The starting design is a nanobody (VHH) that sits across a helix and a neighbouring strand of its target, a nuclear transport factor 2 family protein from Actinomadura. All structures and binding effects described here are computed predictions, not experimental measurements.

Target sequence: MTADNKSIVQRALAELLQTGSVDALEPLLSDDFLHHRPDSTSKTKAEWLAAVQSALTPLAGMQVEIEHLLADGDHVVMHSRRRLPDGGPETAVIDIWRIDGGLIAECWETIEPAAQAAANLTWWEPVR

Starting nanobody: EVQLVESGGGLVQAGGSLRLSCVASGITRLRGLLAWYRQPPGNERDWVATILADYTEYADSVKGRFTVSRDNAKNTLYLQMNSLEPEDTATYYCWDRNRNIWGQGTLVTVSS

In silico complex, binder last:
Amino acid sequence: MTADNKSIVQRALAELLQTGSVDALEPLLSDDFLHHRPDSTSKTKAEWLAAVQSALTPLAGMQVEIEHLLADGDHVVMHSRRRLPDGGPETAVIDIWRIDGGLIAECWETIEPAAQAAANLTWWEPVR
Amino acid sequence: EVQLVESGGGLVQAGGSLRLSCVASGITRLRGLLAWYRQPPGNERDWVATILADYTEYADSVKGRFTVSRDNAKNTLYLQMNSLEPEDTATYYCWDRNRNIWGQGTLVTVSS
Repeated sequence: MTADNKSIVQRALAELLQTGSVDALEPLLSDDFLHHRPDSTSKTKAEWLAAVQSALTPLAGMQVEIEHLLADGDHVVMHSRRRLPDGGPETAVIDIWRIDGGLIAECWETIEPAAQAAANLTWWEPVR
Repeated sequence: EVQLVESGGGLVQAGGSLRLSCVASGITRLRGLLAWYRQPPGNERDWVATILADYTEYADSVKGRFTVSRDNAKNTLYLQMNSLEPEDTATYYCWDRNRNIWGQGTLVTVSS
């Protein structure tokens, strides 16, 4: 099951990258899917798919490389590096996916832009 | 500038095997989603296989006969083609999705 769960997550990403559309992604998500951000906000399946679809235009040509892919039980952790073309911005992304019944049921996503990484090392200091 | 170069095509008898290779020019590393497509003579380019990290997927017409793989140390994408049939005759192209670039193609001809 762990290997199957990694395949489900990789398939979701591959379909999005290959097609540039959320159409192939939608059937891979459970009806009660939730997407969580570090600021304690969450999006439902419909809200998240709409956000991803809206992002596809500004993210046109985004390069994606998977650095690590790990699985334990029903959770998959994907560590990826994403970069916009032509010297554009780069970011590290950590996605934690929970699989239930062969569908993606939840995601916790952390995004750290490369341009902000050094400043983030002192996160405990007040922003001026 | 990045170029993809396919090799390994040729003439083969039905039932035979070929392995195609795709390499990137220079120091460019082939990472992310990579794919093989083929264009039969007089027809449109058809999807054959996709690889992303450990995930592979195949067109129904080649499943069980073809295997896509990647050797990161050699920076090379492969397509192992077994049990070749005349309908596999086509020019085969590799595709790097991240850069949206295609190779020049390598011709595979399968004779009965």

Residues are numbered sequentially along each chain, not by an antibody scheme. The binder's Leu33 (CDR1), Leu52 and Ala53 (CDR2) cover a hydrophobic patch formed by target Leu13, Ala14, Leu17 and Ile66. Along the helix, binder Thr50 hydrogen-bonds to target Gln18, Asp54 pairs with target Lys6, and Tyr55 lies against target Gln10, Arg11 and Ala14. On the strand, binder Arg31 forms salt bridges with target Glu65 and Glu67. From CDR3, Arg97 hydrogen-bonds to the target backbone at Leu17 and Met62, and Asn98 does so at Val64.

## Design 1

Glu57Ala ranks higher than the starting design and becomes the parent sequence, the one on which further changes are made. Glu57 sits near target Glu15, so the neutral alanine probably helps by removing repulsion, although it makes no lasting contact itself. Binder Tyr37 also gains a hydrogen bond to target Gln18.

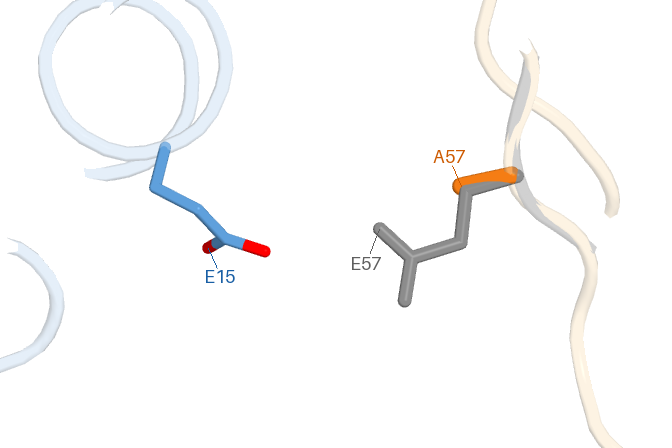
Glu57Ala near target Glu15, with the old side chain in gray, the new one in orange and target residues in blue. The close-ups each come from a single predicted structure, whose polar contacts are dashed; the text counts only contacts that most of the models share.

## Design 2

Leu30Phe/Asp54Glu is superior by the score and is carried forward. In the parent sequence, Asp54 no longer pairs with target Lys6. Glutamate restores that salt bridge, plausibly through its longer reach, and keeps the backbone hydrogen bond to target Gln10. Binder Arg29 gains salt bridges to target Glu65 and Glu67. Neither residue at position 30 engages the target steadily, but the two changes cannot be credited separately.

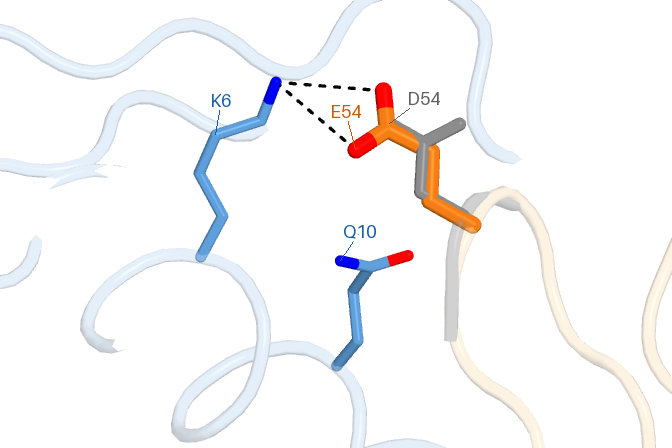
Asp54Glu with target Lys6 and Gln10.

## Design 3

Leu33Ile/Arg99Gln ranks far lower and is dropped. Leu33 rests on target Ala14, while isoleucine also reaches Leu17 and Gln18. Gln99 loses only a glancing contact with target Gln63. These contacts do not explain so large a fall.

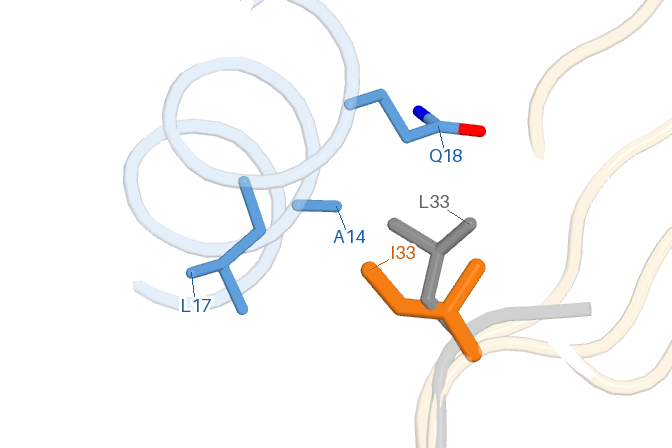
Leu33Ile against target Ala14, Leu17 and Gln18.

## Design 4

Arg31Asn/Tyr55Trp/Ala57Gly/Arg99His is predicted to be helpful and becomes the parent sequence. Asn31 packs against target Glu65, which Arg31 by now only grazes. Trp55 keeps the tyrosine's contacts with target Gln10, Arg11 and Ala14, and its larger ring may cover the helix better. Gly57 stays clear of the target, and His99, like Arg99, just brushes target Gln63. No single change can be credited.

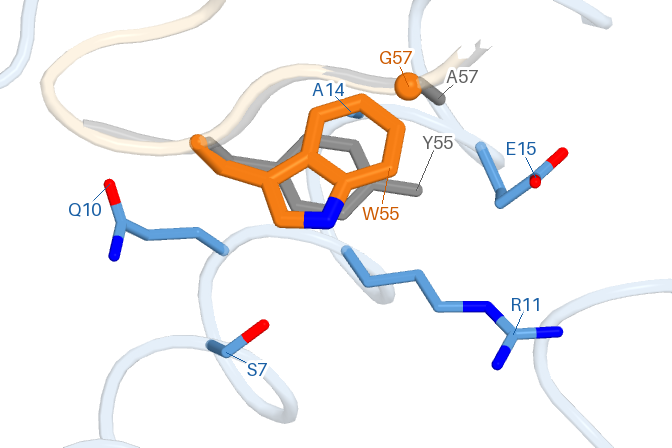
Tyr55Trp and Ala57Gly along target Ser7, Gln10, Arg11, Ala14 and Glu15.

## Design 5

Arg29Thr/Asn31Asp/Leu33Ile/Leu52Ile is far inferior by the score and is discarded. It has no reliable predicted pose, so only the old contacts offer clues. Removing Arg29 and adding Asp31 makes CDR1 more negative beside target Glu65 and Glu67, and the β-branched isoleucines may fit the hydrophobic patch poorly.

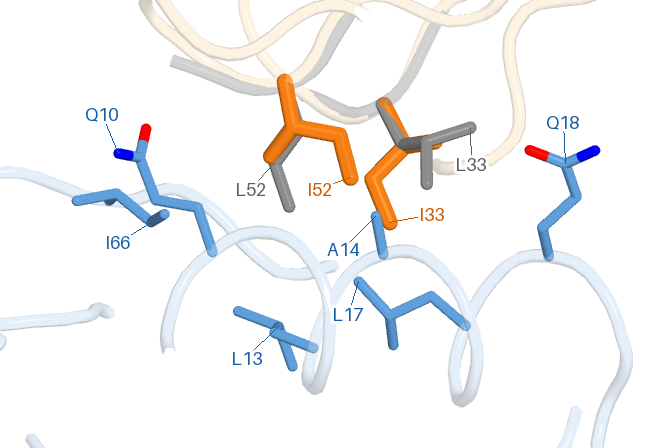
Leu52Ile and Leu33Ile, overlaid on the parent pose, with target Leu13, Ala14, Leu17 and Ile66.

## Design 6

Leu33Tyr/Arg97Ser also ranks far lower, and the parent sequence stands. The binder cannot be placed with confidence. Tyrosine may be too bulky for the leucine's place on target Ala14, and serine is probably too short to reach the target backbone at Leu17 and Met62.

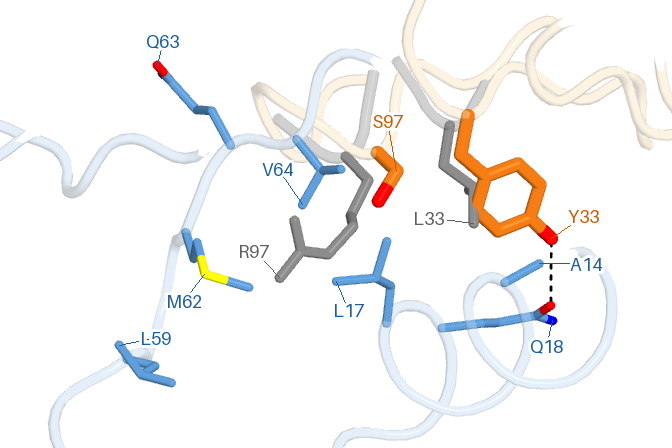
Leu33Tyr/Arg97Ser with target Ala14, Leu17 and Met62.

## Design 7

Arg97Gln is predicted to be harmful and is not kept. Glutamine still lies against target Leu17 and bonds to the backbone of Met62, but the hydrogen bond to the Leu17 backbone is gone. This suggests that arginine's length and multiple donors matter because they tie both sites together.

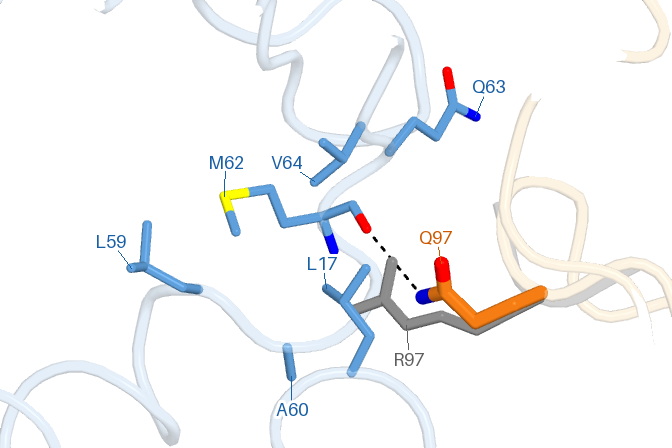
Arg97Gln with target Leu17 and Met62.

## Design 8

Arg29Ala/Thr50Ile/Arg97His/Asn98Ile ranks far lower and is set aside. No dependable pose emerges. All four original residues make polar contacts: Arg29 with target Glu65 and Glu67, Thr50 with target Gln18, and the CDR3 pair with the target backbone. Their mostly nonpolar replacements probably cannot maintain that network.

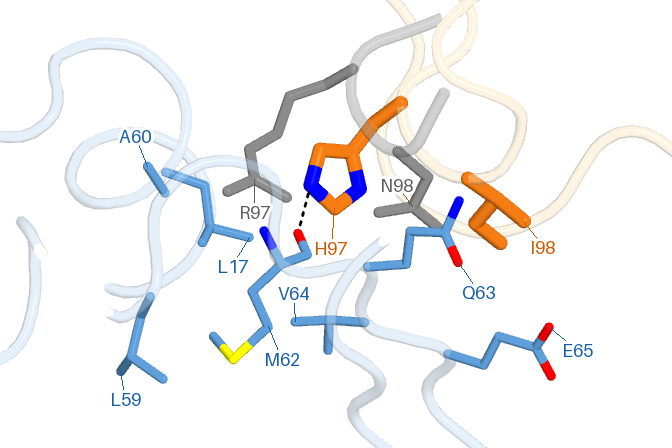
Arg97His and Asn98Ile near target Leu17, Met62, Gln63 and Val64.

## Design 9

By the score, Arg29Tyr/Asn98Gln is far inferior, so neither change stays. Its placement is uncertain. Tyrosine lacks the charge that pairs with target Glu65 and Glu67, and glutamine's extra methylene may push the amide out of register with the backbone of target Val64.

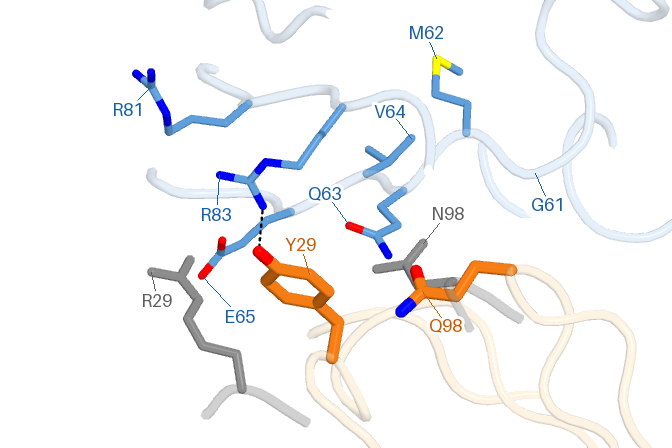
Arg29Tyr/Asn98Gln with target Gln63, Val64, Glu65 and Arg81.

## Design 10

Asn31Ser/Gly32Ala/Glu54Phe/Arg97Lys is predicted to be very harmful and is rejected. Without a trustworthy pose, the cause remains open. Phenylalanine cannot form the salt bridge to target Lys6, and lysine, though still positive, may not span the target backbone at Leu17 and Met62 as arginine does.

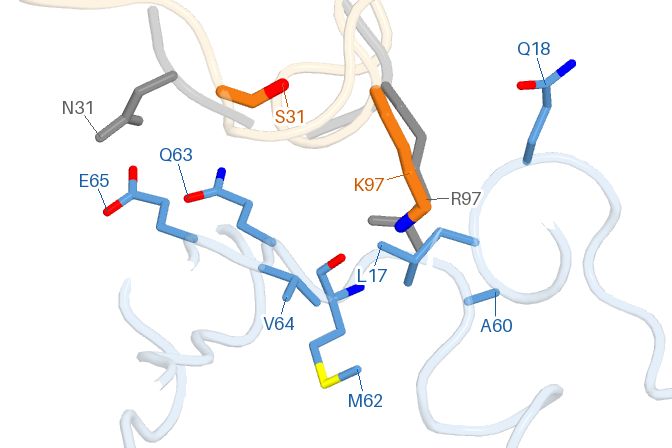
Arg97Lys and Asn31Ser, overlaid on the parent pose, with target Leu17, Met62 and Glu65.

## Design 11

Asn31His/Leu52Met ranks lower and is not adopted. His31 keeps the packing against target Glu65, and binder Leu33 gains contact with target Gln18. Met52 still touches target Leu13 and Ala14 but loses Ile66. Leucine's branched tip may bridge helix and strand better, although the histidine could share the blame.

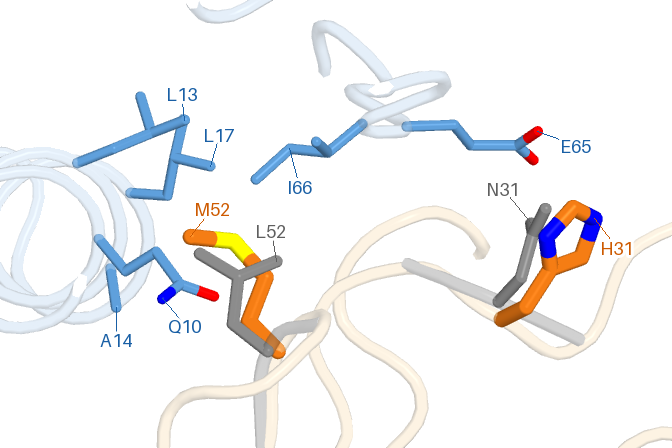
Asn31His/Leu52Met with target Leu13, Ala14, Glu65 and Ile66.

## Design 12

Leu33Tyr/Glu54Tyr is far inferior by the score, leaving the parent sequence unchanged. The prediction settles on no clear pose. Likely costs are crowding where Leu33 meets target Ala14 and the loss of a charged partner for target Lys6.

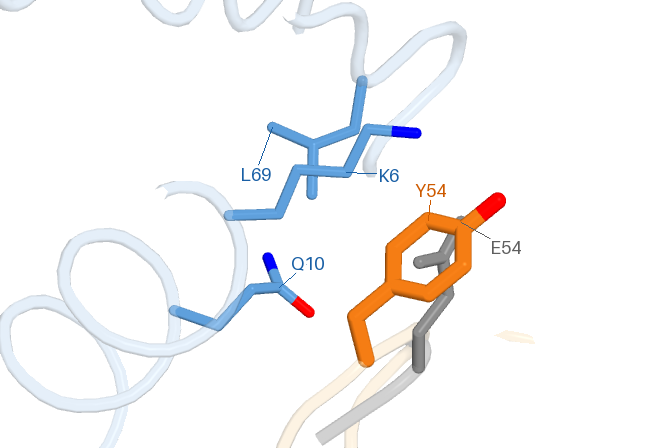
Glu54Tyr near target Lys6, Gln10 and Leu69.

## Design 13

Leu33Arg alone ranks far lower and is dropped. This one change is enough to leave the binder without a reliable pose. Leucine rests on target Ala14 within the hydrophobic patch, where a long, charged side chain would probably be costly to bury.

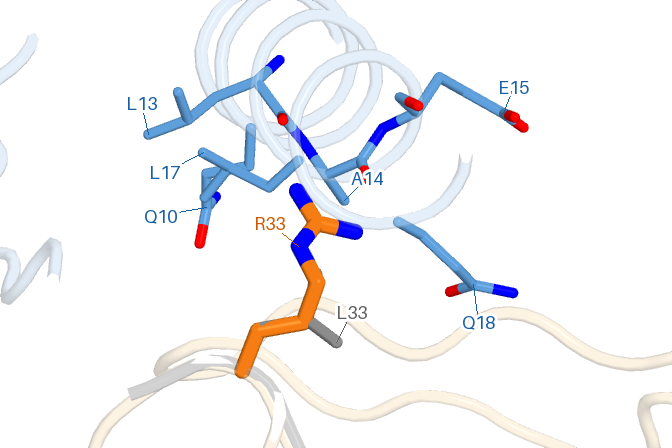
Leu33Arg, overlaid on the parent pose, with target Leu13, Ala14 and Leu17.

## Design 14

Asn31Gln/Leu33Ile/Asn98Asp/His99Phe is predicted to be very harmful and is discarded. The contacts do not show why. Gln31 and Asp98 retain their predecessors' interactions, Ile33 adds target Leu17, and Phe99 settles against target Gln63. A negative charge beside the target backbone may be unfavorable, and Leu33Ile recurs from designs 3 and 5, but neither is tested alone.

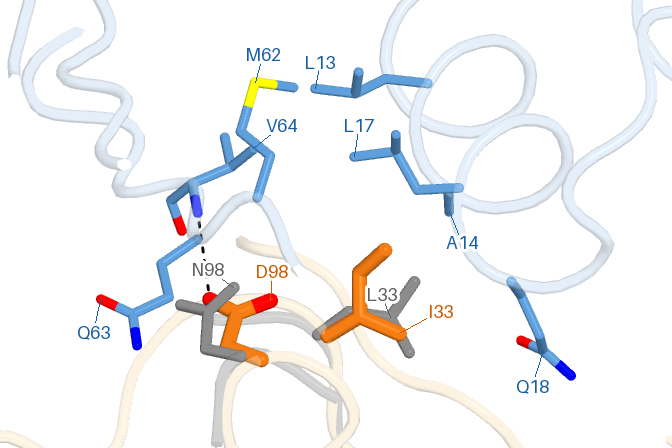
Asn98Asp and Leu33Ile with target Ala14, Leu17, Gln63 and Val64.

## Design 15

Gly32Arg/Leu33Phe ranks far lower and is not kept. Arg32 gains a salt bridge to target Glu65, and Phe33 reaches target Leu17 as well as Ala14. However, binder Asn31 loses its packing against target Glu65, and Arg97 loses its bond to the backbone of target Leu17. The added bulk seems to displace neighbouring contacts.

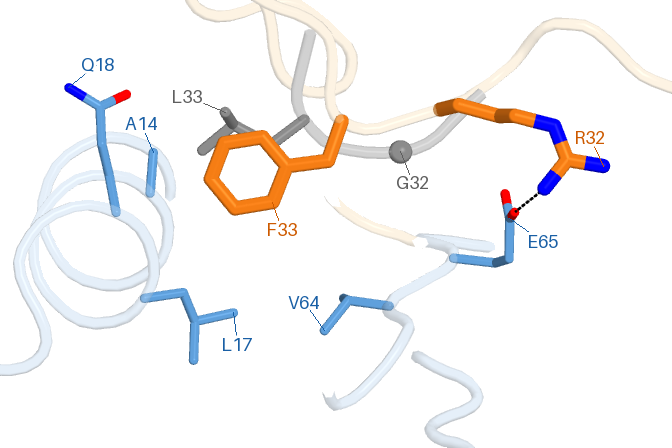
Gly32Arg/Leu33Phe with target Ala14, Leu17, Val64 and Glu65.

## Design 16

Leu52Arg/Arg97Ile is far inferior by the score and is rejected. No convincing pose is found. Arg52 would put a charge among target Leu13, Ala14 and Ile66, while the Ile97 side chain cannot hydrogen-bond to the target backbone. Either could account for the fall.

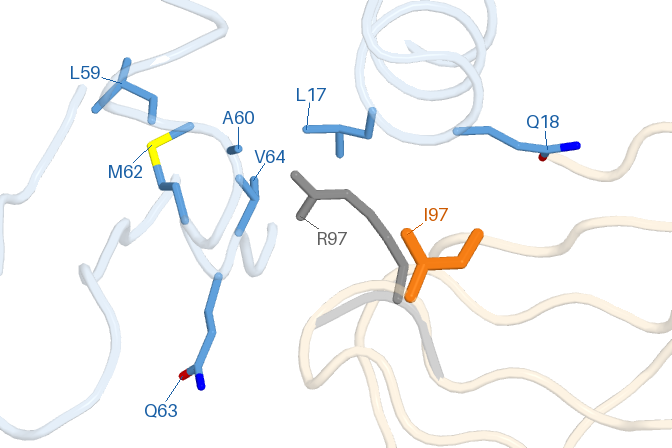
Arg97Ile, overlaid on the parent pose, with target Leu17 and Met62.

## Design 17

Arg29Trp/Asn31Arg ranks higher and becomes the parent sequence. Trp29 makes no stable contact, giving up the salt bridges to target Glu65 and Glu67 but also removing a positive charge near target Arg81. Where Asn31 simply packs against target Glu65, Arg31 bonds to it through the backbone, lies against target Ile66 and hydrogen-bonds to that residue's backbone. Binder Gly32 and Asn98 also gain hydrogen bonds to Glu65. Closer pairing with the strand plausibly outweighs the lost salt bridges, though the two changes are not separated.

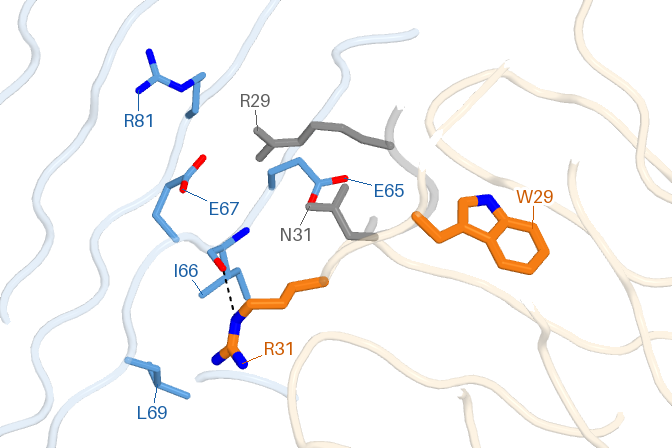
Arg29Trp/Asn31Arg with target Glu65, Ile66, Glu67 and Arg81.

## Design 18

Gly32Asn/Asn98Tyr is predicted to be very harmful and is set aside. The pose becomes uncertain. In the parent sequence, Gly32 bonds through its backbone to target Glu65, and Asn98 bonds to target Gln63, Val64 and Glu65. Larger residues probably obstruct this close approach.

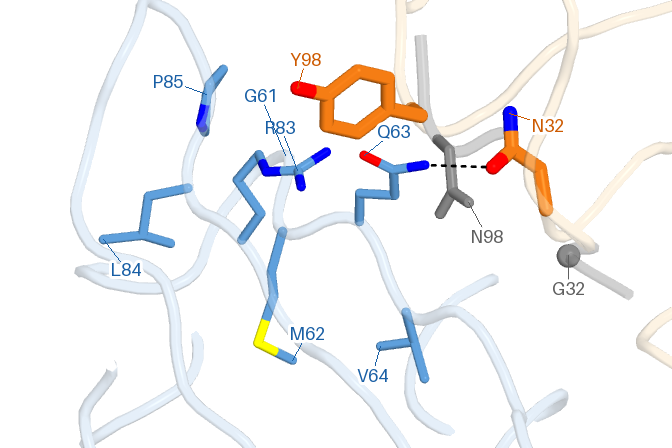
Gly32Asn/Asn98Tyr near target Met62, Gln63 and Val64.

## Design 19

Leu33Trp ranks far lower and is dropped. Tryptophan keeps contact with target Ala14 and Leu17 and adds Val64. Yet binder Arg31 and Gly32 lose their backbone hydrogen bonds to target Glu65, and Thr50 stops packing against target Gln18. The large ring appears to wedge the surfaces apart.

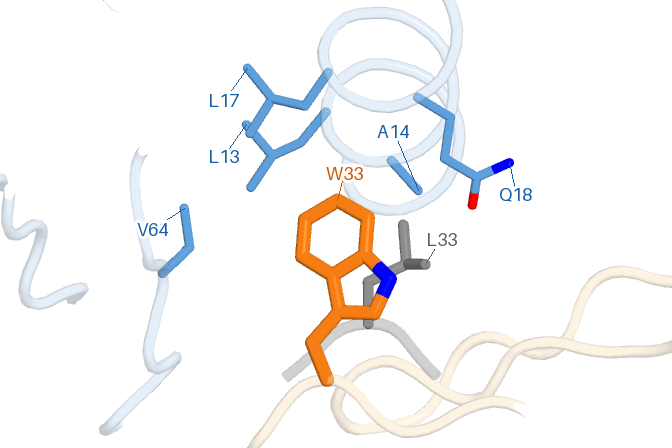
Leu33Trp with target Ala14, Leu17, Gln18 and Val64.

## What this target wants

Design 17 is the best overall. It ranks far higher than the start, and its interface is predicted with confidence. Its net changes are Arg29Trp/Leu30Phe/Asp54Glu/Tyr55Trp/Glu57Gly/Arg99His, with position 31 back at arginine.

Final nanobody: EVQLVESGGGLVQAGGSLRLSCVASGITWFRGLLAWYRQPPGNERDWVATILAEWTGYADSVKGRFTVSRDNAKNTLYLQMNSLEPEDTATYYCWDRNHNIWGQGTLVTVSS

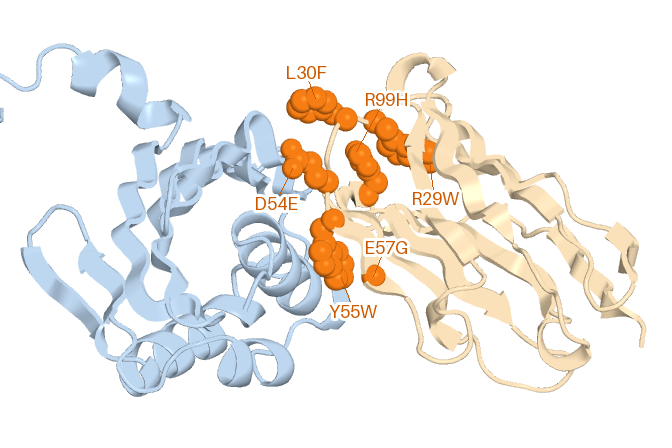
The final complex, with the target in pale blue, the binder in pale orange and side chains that differ from the start as orange spheres.

The predictions favor medium-sized aliphatic side chains on the target's hydrophobic patch, here binder Leu33 and Leu52. The evidence is firmest at position 33, where arginine or tryptophan alone is very harmful and every other replacement appears in a much lower-ranking design. Touching more of the patch is not enough.

Around this core, they favor hydrogen bonds involving the backbone. Binder Arg97 links target Leu17 and Met62, while Arg31, the small Gly32 and the short amide of Asn98 follow the target strand from Gln63 to Ile66. Along the helix, the preferred binder has Thr50 for target Gln18, an acidic residue at 54 for target Lys6, a broad aromatic ring at 55 and a small neutral residue at 57, although only the change to alanine at 57 is tested alone.

The predictions disfavor a negative charge beside target Glu15, charge or excess bulk in the hydrophobic patch, and new side-chain contacts made at the expense of the backbone hydrogen bonds.